# Shaping a minibinder against an Spx/MgsR family protein

The starting design is a 69-residue helical minibinder that lays helix 3 across its target, with helix 1 making contacts alongside. The target is an Spx/MgsR family RNA polymerase-binding regulatory protein from Alphaproteobacteria. All structures here are computed, so every effect on binding is a prediction rather than a measurement.

Target sequence: MLTVYTLKSCDTCRKALKWLDANNIKATVFDIRTDGISQDVLAEAIDHLGWEKVLNRRSTTWRNLDEHHKQDITAQKATTLIAQNPTLMKRPLFVSGNSFVAGFDKPAQAWLSQLTF

Starting binder: SREQRAIRRIEQAIIEAMEAGGLQPERPADAMAERLLAQYAGSPSLRRIIRLIRHRVRQLIRREARRRQ

This is the structural model for those sequences.
């Protein structure tokens, strides 16, 4: 089961969903704000990918955080920050079995094309 | 690999249990996840995967219940 965590206003997410449909790749799609993401799934993604790939530091939400929140980032701190502020998550986030991919670039597309069901 | 085949079987078993539950899919899906956790007591990696799949299936069930209201 391929799961995709998205946000409603995310252009990259819309492109990814269209690409999945065009390539006949079935996915269960969640909106992080409406449907949420469990902290266990989020923590596991960060453990596999590293917090630097999952925490979106280009967002307005990140820029508006108090400075002490932005210092000494750890996997646990990043998990907590994203759980409290979903727009801090790099999106889309793909989950299949025990594998995680963040974003929608050529490596992500190659990984998606290699999935078997 | 044997692990990838096990992951596919685990996921399929939980999904099939969910589907067999009809209008009450969460209880049979959770029961299957608990059975699989017991079956794989010797594999911390597969147990972690079972818990992740259970969370994703629960999330799907709850969203579908919300859409029907």
């Amino acid at each position: 089961m391929l799961t995709v965590y998205t946000l409603k206003s995310c252009d990259t997410c819309r492109k990814a969903l269209k690409w999945l449909d065009a390539n006949n790749i079935k996915a269960t799609v969640f909106d992080i704000r409406t449907d949420g993401i469990s902290q266990d799934v989020l923590a596991e993604a960060i453990d596999h990918l590293g917090w630097e790939k999952v925490l979106n530091r280009r967002s307005t939400t990140w820029r508006n955080l108090d400075e002490h929140h932005k210092q000494d980032i750890t996997a646990q701190k990043a998990t907590t920050l994203i759980a409290q502020n979903p727009t801090l998550m790099k999106r889309p986030l793909f989950v299949s079995g025990n594998s995680f991919v963040a974003g929608f670039d050529k490596p992500a597309q190659a990984w998606l094309s290699q999935l078997t069901f | 690999s044997r692990e990838q085949r096990a992951i596919r079987r685990i996921e399929q078993a939980i999904i099939e249990a969910m589907e067999a539950g009809g209008l009450q899919p969460e209880r049979p899906a959770d029961a299957m996840a608990e059975r699989l956790l017991a079956q794989y007591a010797g594999s911390p990696s597969l147990r972690r995967i079972i818990r992740l799949i259970r969370h994703r299936v629960r999330q799907l069930i709850r969203r579908e219940a919300r859409r029907r209201q």

Mutations always refer to the binder. Each design is made from, and compared with, the best design so far.

## Along helix 3

Binder R63 forms a salt bridge with target D35, hydrogen-bonds to the backbone of V29 and rests against F30. What does R63E do?

It is predicted to impair binding and is set aside. No reliable bound arrangement emerges, plausibly because glutamate cannot donate the hydrogen bond and brings negative charge toward D35.

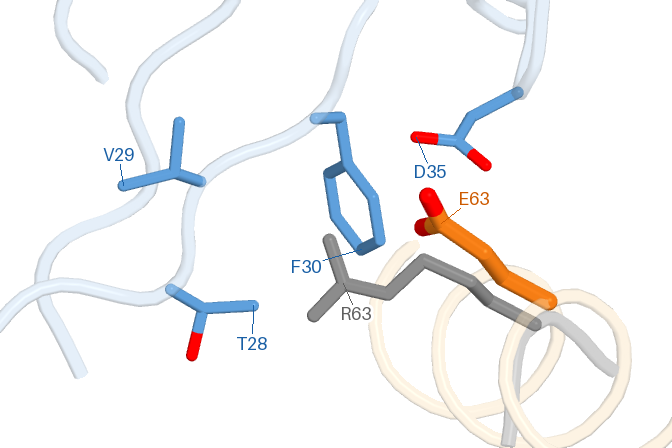
R63E laid onto the earlier design's pose, with the old side chain gray, the new one orange and target T28, V29, F30 and D35 blue. In every panel, a dashed line is a polar contact in that particular model; the discussion ignores those that don't recur across predictions.

Binder L52 lies against target V41 and E44. How does L52R fare?

The mutation is predicted to be harmful, so leucine stays. The binder's placement becomes uncertain. Arginine could in principle pair with E44, but partly burying its charge beside V41 may cost more than it returns.

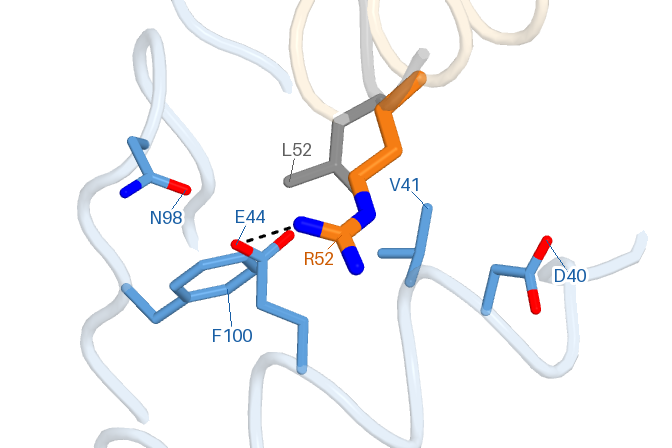
L52R with target D40, V41, E44, N98 and F100.

Binder I49 touches target N98, while R56 contacts target M1 and V95 and hydrogen-bonds to T3 and the M1 backbone. What follows from I49V/R56T?

The pair is predicted to improve binding and becomes the best design so far. V49 still meets N98, and T56 fits against target M1, T3 and F30. Binder I53 gains contact with M1 as I15 loses it. Shorter side chains may let the helix settle against the target's strands, though neither mutation can be credited alone.

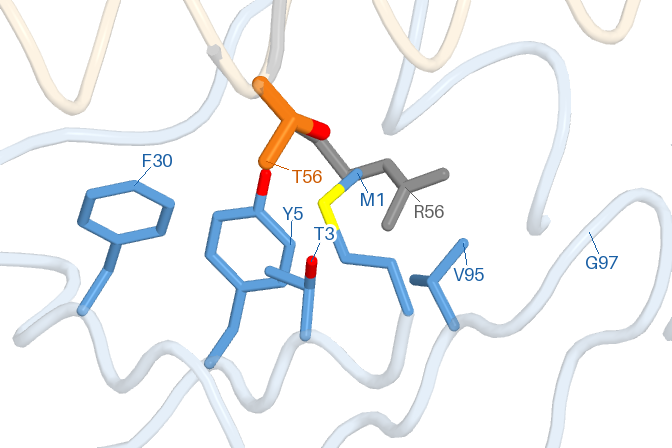
R56T with target M1, T3, Y5, F30 and V95.

Binder R48 forms a salt bridge with target E44, and V49 touches target N98. What about R48A/V49Y?

This design is predicted to impair binding and is dropped. A48 hardly reaches E44, and Y49 contacts target G97 and N98. Binder I7 loses G97, and T56 loses its packing against M1 and T3. The missing salt bridge, a shift forced by the bulky ring, or both could be responsible.

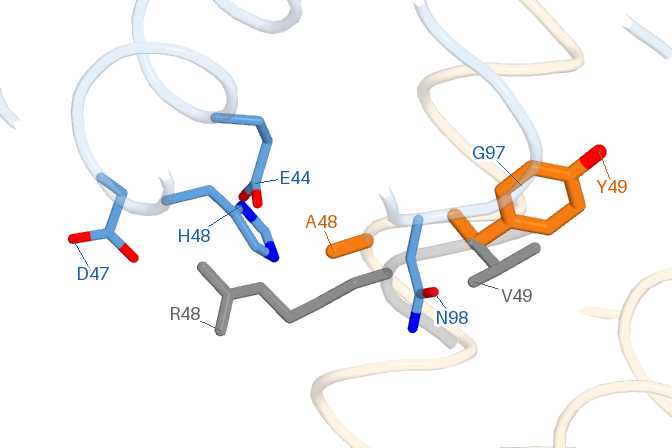
R48A/V49Y with target E44, D47, H48, G97 and N98.

With I49V/R56T in place, binder R63 keeps its bonds to target V29 and D35 and lies against both F30 and D35. What does R63E do here?

It is predicted to be very harmful, and arginine is retained. Again there is no dependable model of the complex, consistent with repulsion between glutamate and D35.

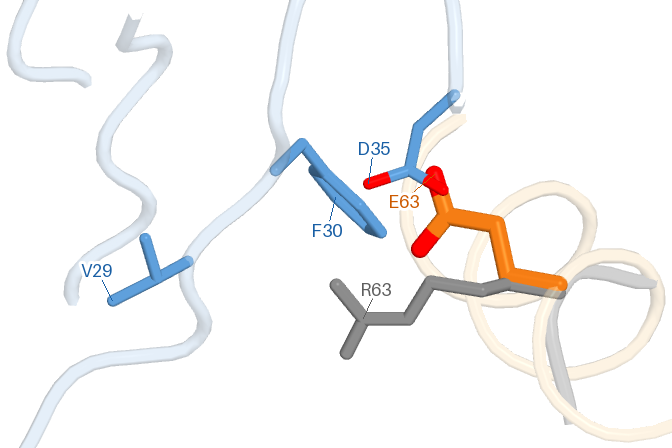
R63E laid onto the earlier design's pose beside target V29, F30 and D35.

## The helix 1 flank

Binder E11 touches target M1 and hydrogen-bonds to its backbone. What is the effect of E11V?

Valine is predicted to impair binding and is not kept. It still touches M1, but its side chain cannot hydrogen-bond, and binder Q59 also loses its bond to target Y5. Nonpolar contact alone seems insufficient at position 11.

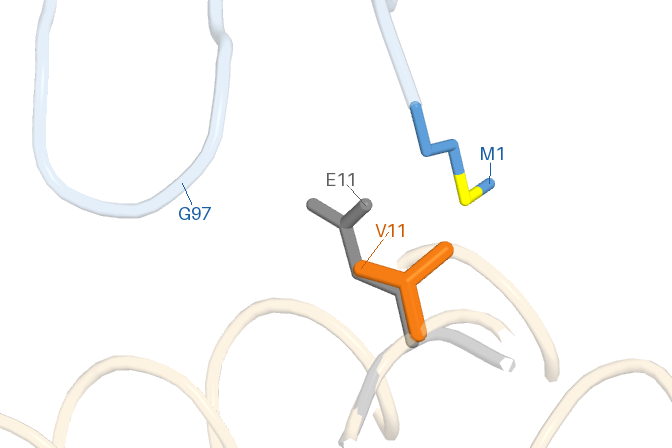
E11V with target M1 and G97.

Binder I7 rests on target G97. How does I7Y compare?

The change is predicted to be harmful, so I7 remains. Tyrosine reaches G97 and N98, while binder R48 and L60 gain contact with target N98 and T28, respectively. However, T56 no longer packs against T3, nor R63 against D35. Gains at the edge may come at the expense of the fit along helix 3.

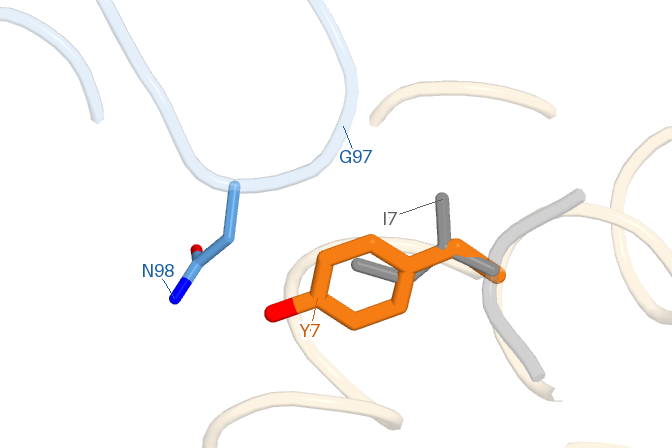
I7Y with target G97 and N98.

Binder R8 only grazes target T116. What happens with R8S?

It is predicted to be harmless but offers no advantage, and is not carried forward. Serine has no lasting target contact, suggesting that this position contributes little. Binder I7 also loses contact with G97, at no evident cost.

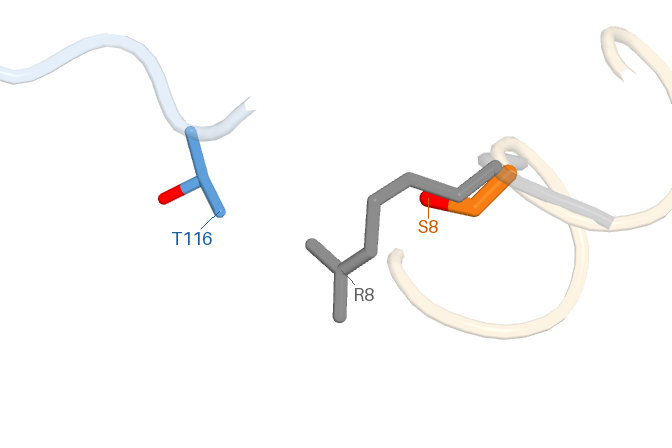
R8S with target T116.

## Helix 3 and the scaffold behind it

Binder I53 touches target M1, and H55 lies against target D40 and hydrogen-bonds to it. What does I53N/H55D bring?

The pair is predicted to impair binding severely and is discarded. The binder cannot be placed with confidence. Aspartate may be repelled by D40, and asparagine is polar and poorly suited to helices, but their effects cannot be separated.

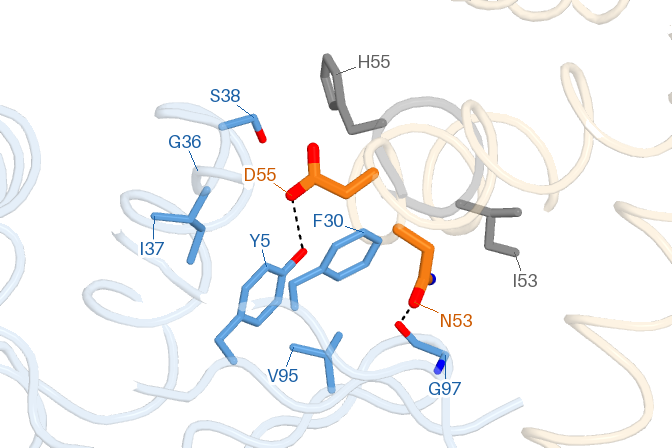
I53N/H55D with target Y5, F30, G36, I37, S38 and V95.

Binder I7 meets target G97, and R48 pairs with target E44. How does I7V/R48K turn out?

Together these mutations are predicted to be harmful, and neither is kept. K48 preserves the salt bridge, V7 scarcely reaches G97, and binder T56 loses its packing against T3. Side-chain reach and shape may matter beyond charge, although either mutation could carry the penalty.

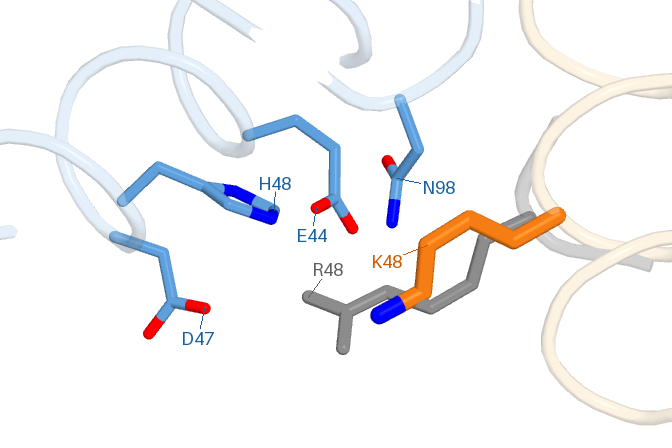
R48K with target E44, D47, H48 and N98.

Binder R63 lies against the ring of target F30 while bonding to V29 and D35. What does R63W do?

Tryptophan is predicted to be highly harmful and is rejected. No trustworthy pose results. Taken with R63E, this suggests that the site needs arginine's positive charge and hydrogen-bond geometry, which an aromatic surface cannot replace.

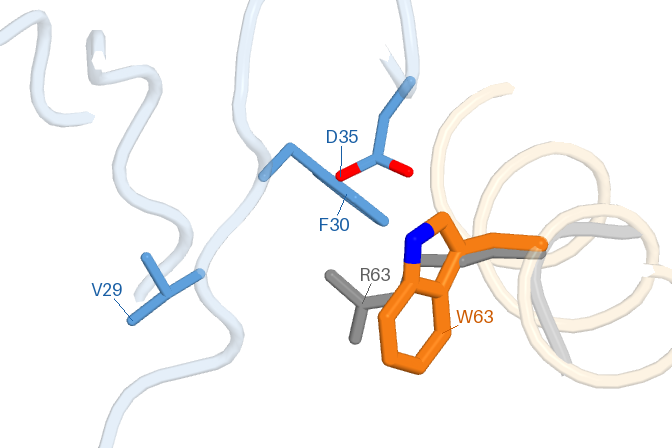
R63W laid onto the earlier design's pose beside target V29, F30 and D35.

Binder E26 and R35, both in helix 2, make no persistent contact with the target. What comes of E26D/R35Q?

This design is predicted to impair binding greatly, so both original residues stay. Its bound position is unresolved, and interface contacts do not explain the loss. One possibility is that the binder's own fold is disturbed.

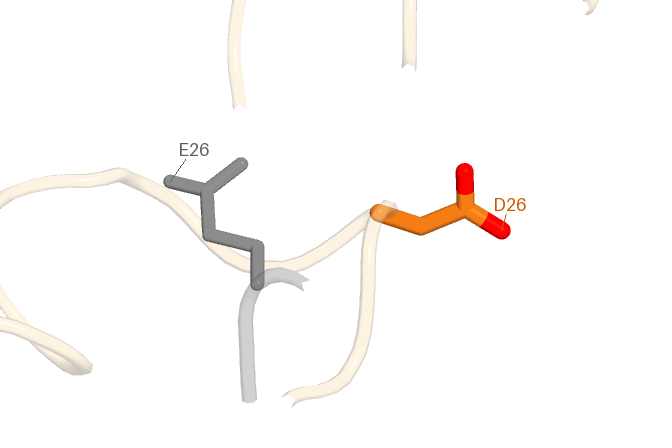
E26D laid onto the earlier design's pose, with no target residue near enough to draw.

## Near the ends of the target chain

Binder R8 brushes target T116. How does R8Y fare?

Tyrosine is predicted to leave binding about the same and is not adopted. Like serine, it finds no stable partner on the target, which suggests a tolerant position.

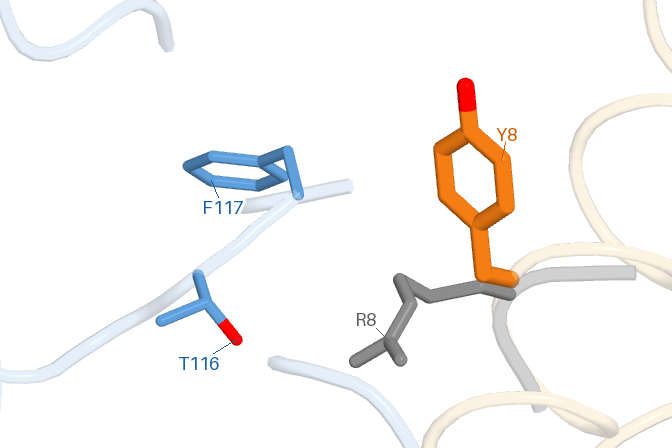
R8Y with target T116 and F117.

Binder E3 makes only glancing contact with target N98, while E11 touches and hydrogen-bonds to target M1. What is the effect of E3D/E11Q?

The combination is predicted to be harmful and is left behind. D3 has no regular contact, Q11 keeps both interactions with M1, and binder I7 and I53 lose G97 and M1, respectively. Both E11Q and E11V remove a negative charge that might attract the target's amino terminus, but E3D could also contribute here.

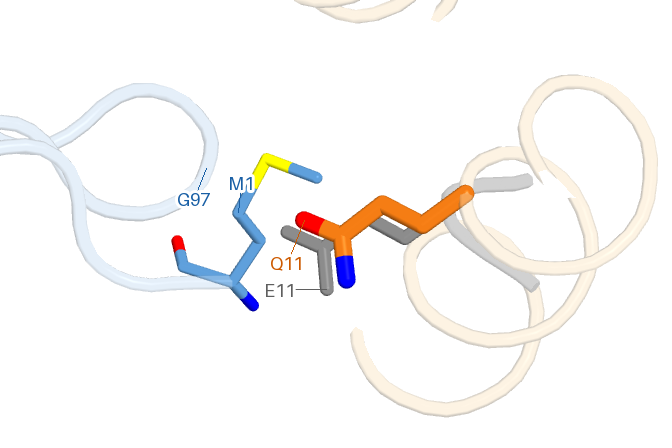
E11Q with target M1 and G97.

## The middle of helix 3 and the loop after helix 1

Binder L52 nestles against target V41, E44 and F100. What happens with L52Y?

It is predicted to impair binding, and leucine is kept. Tyrosine contacts V41 and V95 and hydrogen-bonds to the G97 backbone, but gives up E44 and F100. Binder H55 trades target D40 for S38, I53 loses M1, and I7 gains N98. As with arginine, a larger, more polar side chain seems to fit this mostly hydrophobic patch poorly.

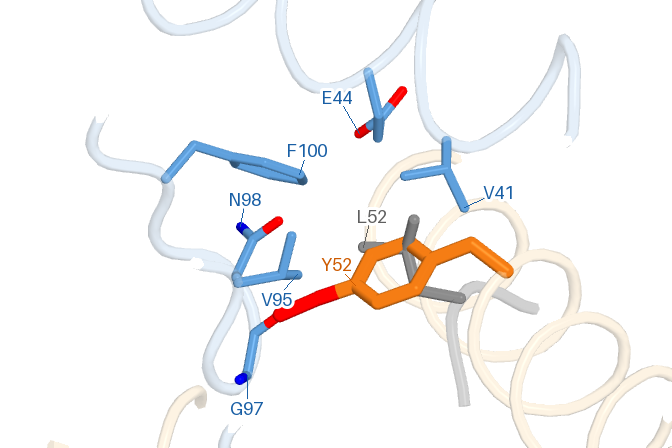
L52Y with target V41, E44, V95, G97 and F100.

Binder P25 sits in a loop, without sustained target contact. What does P25D do?

It is predicted to be helpful and joins the best design so far. D25 has no steady target partner either. Elsewhere, binder I15 regains M1, L60 meets T28, and T56 exchanges packing against T3 for a hydrogen bond, while R63 loses its packing against D35. The effect is probably indirect, perhaps through a loop that lets the helices sit differently.

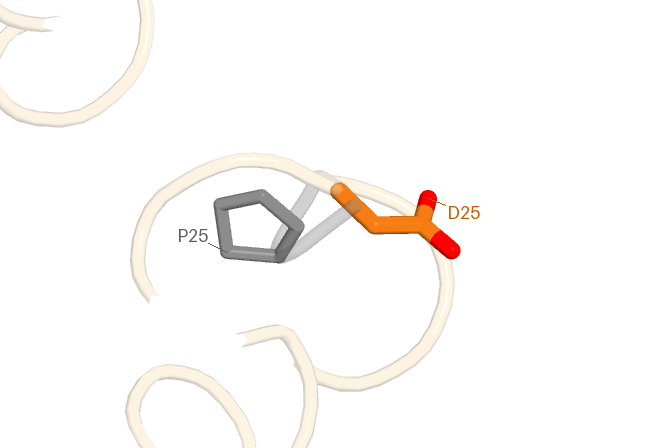
P25D, with no target residue near enough to draw.

Binder I53 leans on target M1. How does I53A compare?

Alanine is predicted to improve binding and is kept. It only skims M1, but binder L52 gains contact with target V95, and R48 hydrogen-bonds to target H48 while losing its packing against E44. A small, helix-favoring residue may allow its neighbors to seat better.

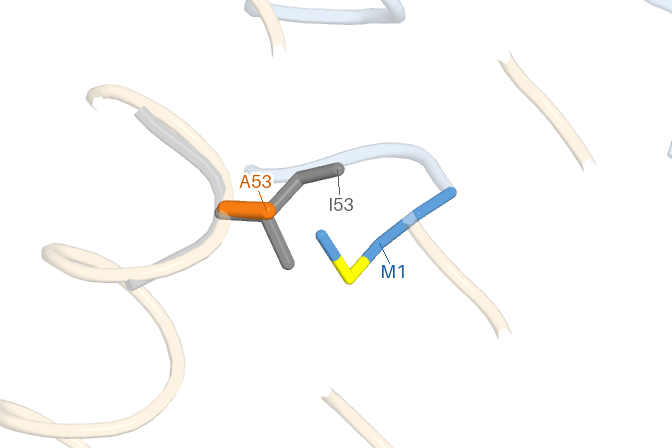
I53A with target M1.

## The whole interface

The best design overall carries P25D/I49V/I53A/R56T, a combination predicted to improve binding greatly over the start.

Its sequence: SREQRAIRRIEQAIIEAMEAGGLQDERPADAMAERLLAQYAGSPSLRRVIRLARHTVRQLIRREARRRQ

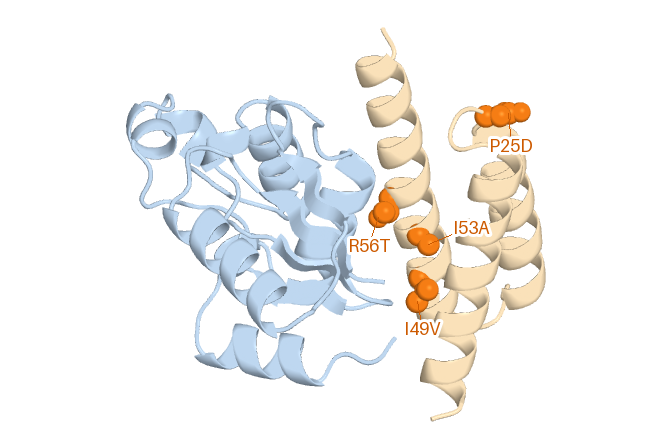
The final complex, with the target pale blue, the binder pale orange and the side chains that differ from the start as orange spheres.

The predictions favor a helix 3 with positive charge toward both ends. At one end, binder R48 pairs with target E44 and D47, and R51 with E44. At the other, R63 and R66 pair with target D35, with the clearest evidence for arginine at 63.

Between them, the models favor leucine at 52 against target V41, V95 and F100, a small alanine at 53, and V49 with T56, which were introduced only as a pair. Binder H55 lies against target D40 and V41, Q59 hydrogen-bonds to Y5 and the D35 and G36 backbone, and L60 covers T28 and F30, though none of these was varied alone. Outside helix 3, glutamate is favored at 11, beside target M1, and aspartate over proline at 25. Position 8 tolerates both serine and tyrosine.

The predictions argue against glutamate or tryptophan at 63, large polar residues at 52, tyrosine at 7 and valine at 11. They also disfavor the pairs I53N/H55D and E26D/R35Q, the latter a warning that residues without target contacts are not necessarily free to change.